Engineer: The target is sporulation initiation phosphotransferase F from Halobacillus: MTNRILIVDDQPGIRLLLEEILKTEGYETICAKTGREACDLVEAHDLDLIIMDYNLPVMHGREVLHYLEEMDFHSSVIIITGASKDSMEKEADYSFVTDIITKPFDIHNLKEMVNGTLIHSRS

The starting binder is a nanobody, numbered sequentially along its chain: QVQLQESGGGLVQAGGSLRLSCAASGRTDSLTAMGWFRQAPGKEREFVATVRFSRGLIVYADFVKGRFTLSRDNAKNMVYLQMNSLKPEDTAVYYCGAQGRRGNLVRLRNYAYWGQGTQVTVSS

Analyst: All structures and binding effects discussed here are computed rather than measured.

Engineer: Does R101I+L105Y leave the nanobody binding better or worse than the starting sequence?

Analyst: Far worse, by prediction. Originally, binder Arg101 forms a salt bridge with target Asp72, while binder Leu105 rests against target Glu43 and shares a backbone hydrogen bond with it. The variant cannot be placed reliably, so the lost charge and the bulkier ring are both only possible causes.

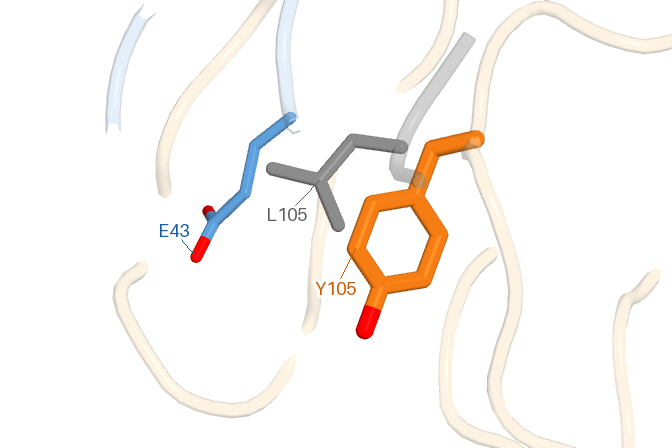
L105Y beside target Glu43, with the old side chain gray, the new one orange and the target blue. The close-ups each come from a single predicted structure, whose polar contacts are dashed; the text goes by what most predictions agree on, which may be fewer bonds.

Engineer: Rank N104L+R107H against the parent sequence, our best so far. Which binds more strongly?

Analyst: The parent sequence, by a wide predicted margin. Its Asn104 touches target Glu43 and hydrogen-bonds to Asp46 and the His45 backbone, while its Arg107 pairs with that same aspartate. The variant has no dependable pose. Leucine's side chain cannot hydrogen-bond and histidine is mostly neutral, so this polar network probably suffers.

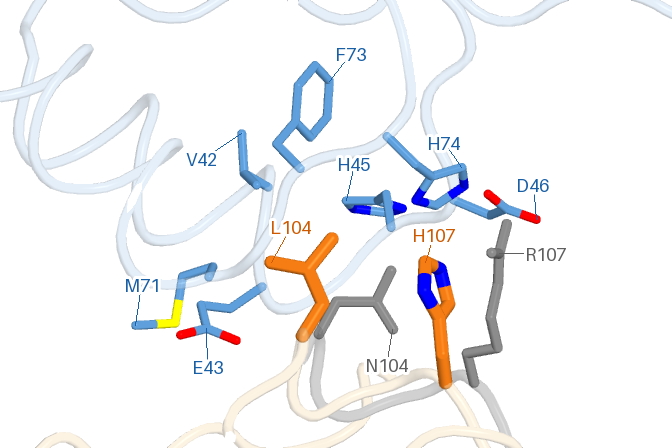
N104L+R107H with target residues including Glu43, His45 and Asp46.

Engineer: Is V106I+L108E predicted to be the better binder?

Analyst: Yes, predicted better, and both mutations carry forward. Binder Ile106 lies against target Ala44 and His45, as valine did, and its extra carbon may fill that spot more fully. Binder position 108 has no lasting target contact either way, but the trial does not separate the two effects.

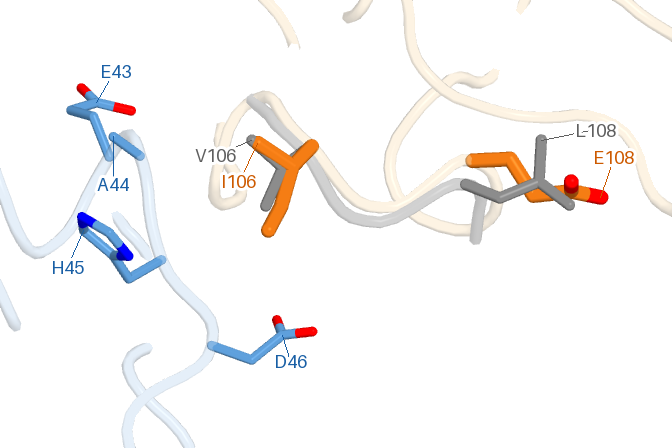
V106I+L108E with target Glu43, Ala44, His45 and Asp46.

Engineer: How does S54D+R102K+R109S change affinity?

Analyst: It is predicted to lower it sharply. Binder Arg102 touches target Glu70 and Met71, forming a salt bridge with the former, whereas Lys102 lies against target Tyr67. Binder positions 54 and 109 stay out of steady contact. Elsewhere some contacts appear, but binder Arg55 loses its packing against target Tyr67, and binder Leu57 and Asn104 lose theirs against target Glu43. This suggests a shifted interface, with no single mutation clearly responsible.

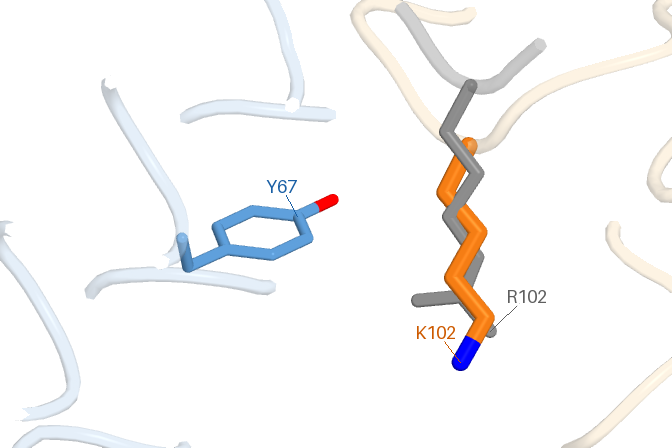
R102K near target Tyr67, with the old binder laid onto the new pose.

Engineer: Imagine the parent sequence with only R101M+L105I+R107N changed. How would its affinity compare?

Analyst: Lower affinity is expected. Binder Met101 gives up the salt bridge to target Asp72 and only grazes Glu70 and Met71. Binder Asn107 replaces the salt bridge to target Asp46 with a hydrogen bond, while binder Ile105 preserves leucine's contacts. Losing two charge pairs may outweigh a new backbone hydrogen bond between binder Gly103 and target Met71.

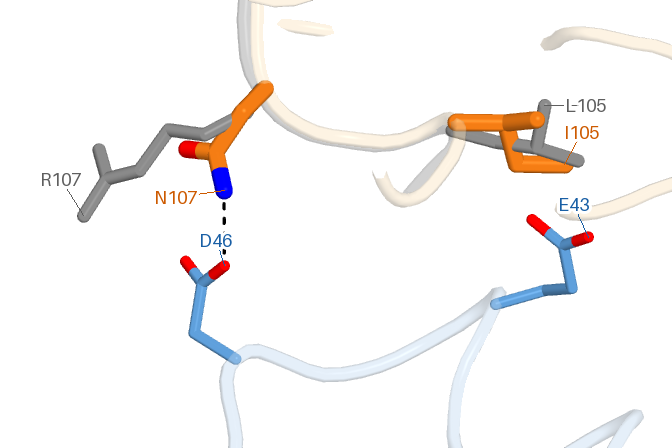
L105I+R107N with target Glu43 and Asp46.

Engineer: Does R55L+R101H+I106L bind less or more avidly than the parent sequence?

Analyst: Much less avidly, the prediction says. Binder Arg55, though near the target's positive Arg36, pairs with target Asp40 and leans on Tyr67. Leucine cannot supply that charge, histidine is a poor stand-in for binder Arg101 opposite target Asp72, and binder Leu106 branches differently from isoleucine. Any of these could matter, but no reliable pose emerges to show how.

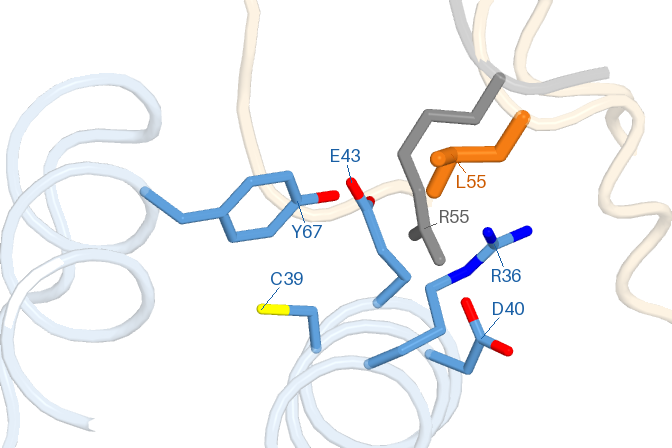
R55L with target Arg36, Cys39, Asp40, Glu43 and Tyr67.

Engineer: Tell me whether R109S alone leaves binding better or worse.

Analyst: Better, as computed, so it joins the parent sequence. Neither arginine nor serine at binder position 109 steadily touches the target, so contacts do not explain the gain. The same mutation was part of an earlier losing trio, which shows how a combination can hide a useful change.

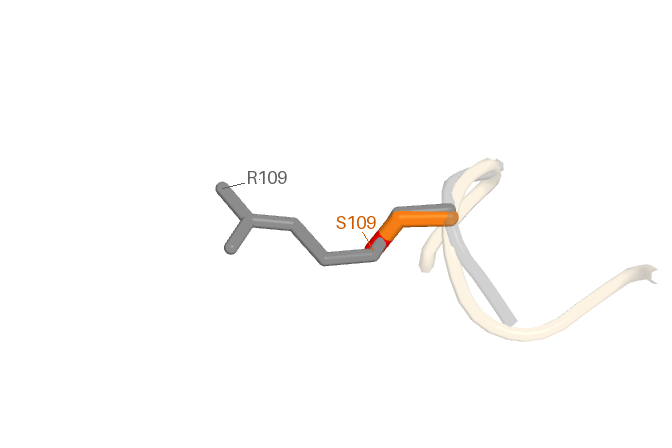
R109S, with no target residue close enough to be drawn.

Engineer: Which binds more strongly, R102H+L105I+R107S or the parent sequence?

Analyst: The parent sequence is predicted to. Its Arg102 rests on target Met71 and its Arg107 pairs with target Asp46, whereas histidine and serine scarcely reach those partners. Binder Ile105 keeps its contacts with target Glu43, so the two weakened contacts are the likelier cause.

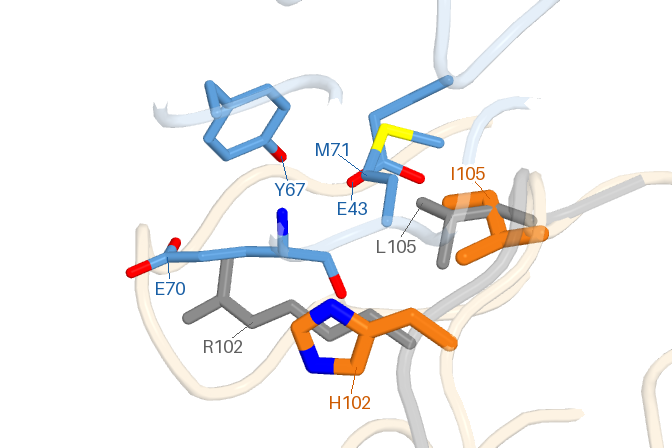
R102H+L105I with target Glu43, Tyr67, Glu70 and Met71.

Engineer: Is A33G+R102K predicted to be the better binder?

Analyst: No, predicted comparable, so the parent sequence stays. Binder Lys102 keeps arginine's contact with target Met71 and adds a salt bridge to Glu70, while binder position 33 has no steady contact before or after. An added charge pair does not guarantee a net gain.

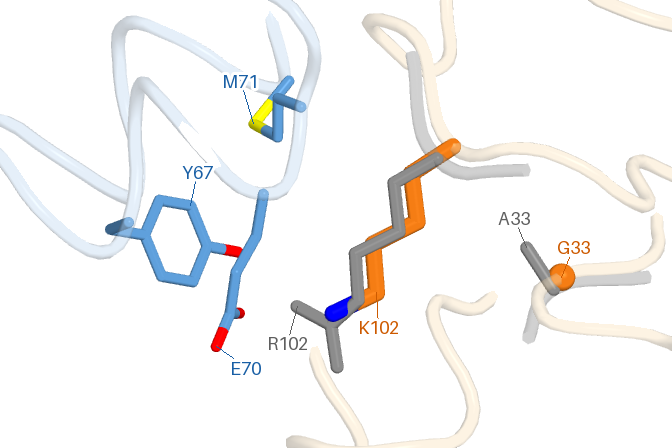
A33G+R102K with target Tyr67, Glu70 and Met71.

Engineer: What does R102L+I106V do to affinity?

Analyst: It probably lowers it, according to the prediction. Binder Leu102 still touches target Met71 and also meets Glu70, but has no charge to offer that acid. Binder Val106 still meets target Ala44 and His45, with less bulk. Either mutation could account for the decline.

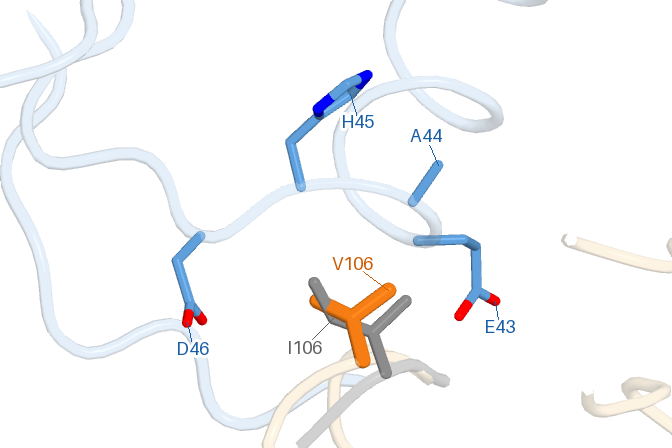
I106V with target Glu43, Ala44, His45 and Asp46.

Engineer: Suppose a variant differs only by F53L+R102K+R107N. How would its affinity compare?

Analyst: Higher affinity is predicted, and all three mutations carry forward. Binder Lys102 again adds the salt bridge to target Glu70 while staying against Met71. Binder Asn107 loses the bridge to target Asp46 and hardly touches it, so that bridge appears dispensable. Binder position 53 has no steady contact either way. Since the same lysine contacts accompanied a tie earlier, they cannot take sole credit.

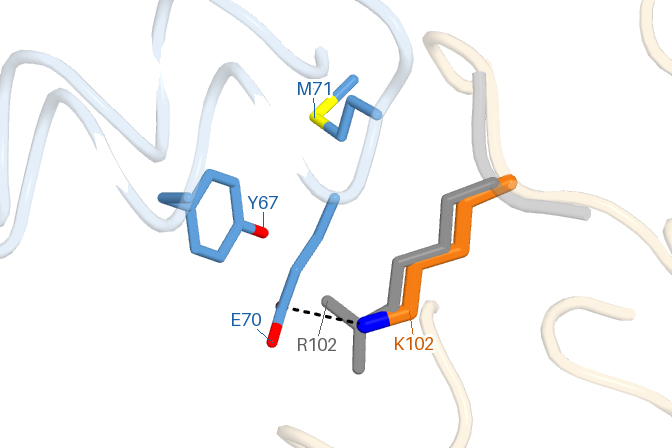
R102K with target Tyr67, Glu70 and Met71.

Engineer: Would I106Y bind less or more avidly than this parent sequence?

Analyst: Far less avidly, as modelled. Binder Ile106 sits against target Ala44 and His45, and with tyrosine no trustworthy bound arrangement is found. The large ring plausibly does not fit a spot that suits a compact hydrophobic side chain.

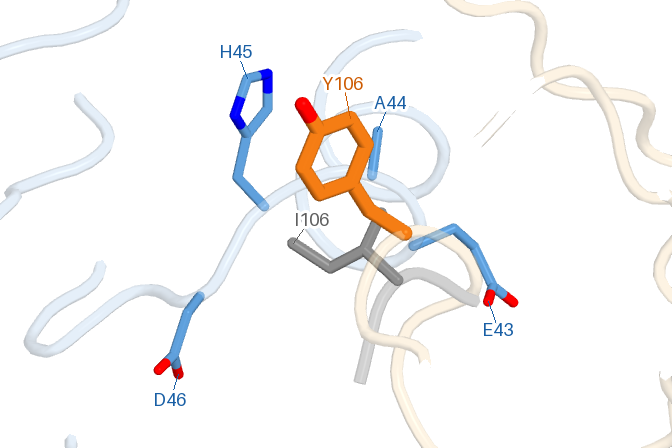
I106Y with target Glu43, Ala44, His45 and Asp46.

Engineer: Does I106T leave binding better or worse?

Analyst: Much worse, by prediction. Binder Thr106 keeps the contact with target Ala44 but loses His45, and binder Asn104 loses its hydrogen bond to that histidine's backbone. Threonine branches like isoleucine but is smaller and polar, which suggests that hydrophobic packing here also supports the neighbouring bond.

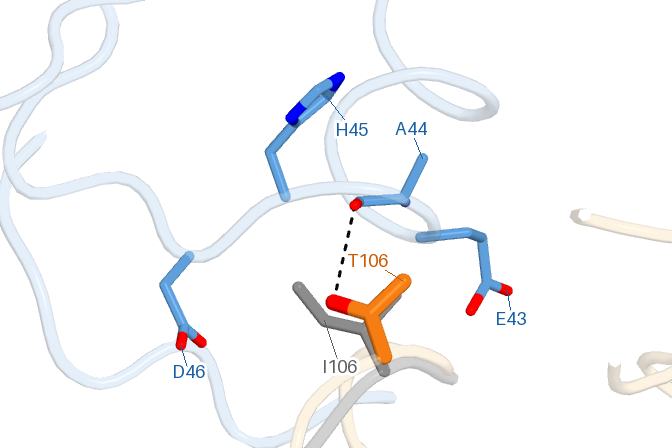
I106T with target Glu43, Ala44, His45 and Asp46.

Engineer: Rank L57W+N104S+L105M against the parent sequence.

Analyst: The parent sequence is predicted to bind far more strongly. Its Leu57 lies against target Asp40 and Glu43, and its Asn104 and Leu105 also gather around that glutamate. The variant has no credible pose. Tryptophan may crowd the site, and serine may be too short for asparagine's hydrogen bonds, but none of the three mutations is tested alone.

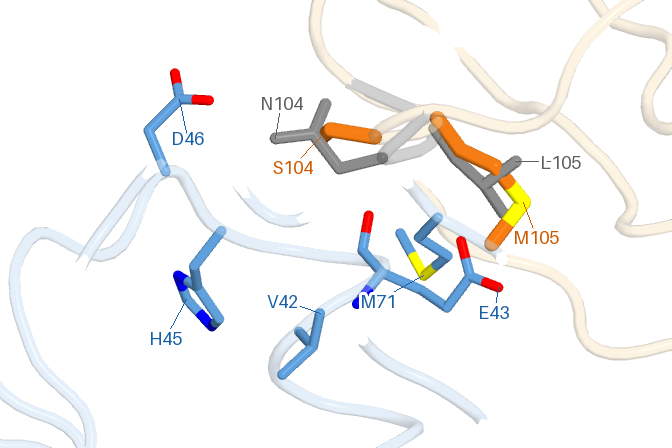
N104S+L105M with target Val42, Glu43, His45, Asp46 and Met71, the variant laid onto the earlier design's pose.

Engineer: Is D29S+S54D predicted to be the better binder?

Analyst: No, predicted about equal, so neither mutation is kept. Binder positions 29 and 54 make no lasting target contact before or after, and the net charge is unchanged, which is consistent with a tie.

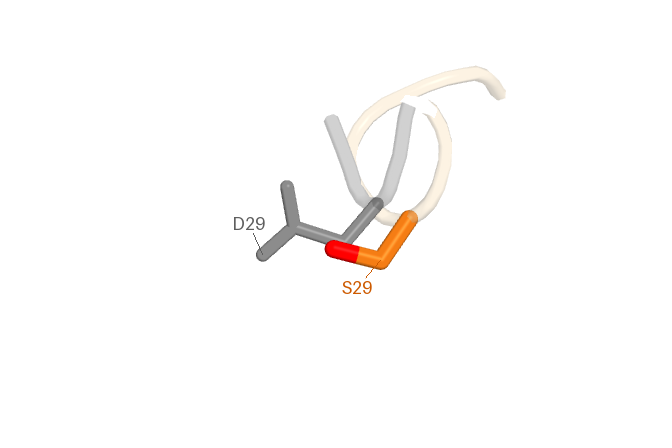
D29S, with no target residue close enough to be drawn.

Engineer: Which design is best overall?

Analyst: The one carrying F53L+R102K+V106I+R107N+L108E+R109S. It is predicted to bind far better than the start, with moderate confidence in its modelled interface: QVQLQESGGGLVQAGGSLRLSCAASGRTDSLTAMGWFRQAPGKEREFVATVRLSRGLIVYADFVKGRFTLSRDNAKNMVYLQMNSLKPEDTAVYYCGAQGRKGNLINESNYAYWGQGTQVTVSS

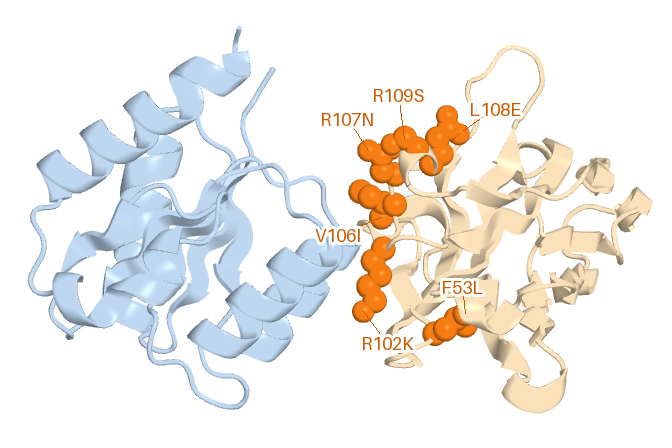
The final complex, with the target pale blue, the binder pale orange and side chains that differ from the start as orange spheres.

Engineer: What does this target want from a binder?

Analyst: The predictions favor positive side chains facing its acids: binder Arg52 and Arg55 in CDR2 opposite target Glu43 and Asp40, and binder Arg101 and Lys102 in CDR3 opposite target Asp72 and Glu70. Positive charge is not needed everywhere, since the best design sheds its arginines at 107 and 109.

They also favor modest hydrophobic side chains along the target's stretch from Asp40 to His45, supplied by binder Leu57, Val59, Leu105 and Ile106. Hydrogen bonds complete the fit, from binder Asn104 to target His45 and Asp46, and between the backbones of binder Leu105 and target Glu43.

The clearest things to avoid are a large aromatic or a small polar residue at binder position 106. Removing the binder's charge at 55, 101 or 102, or replacing its Asn104, is also disfavored, though that evidence comes only from combined mutations.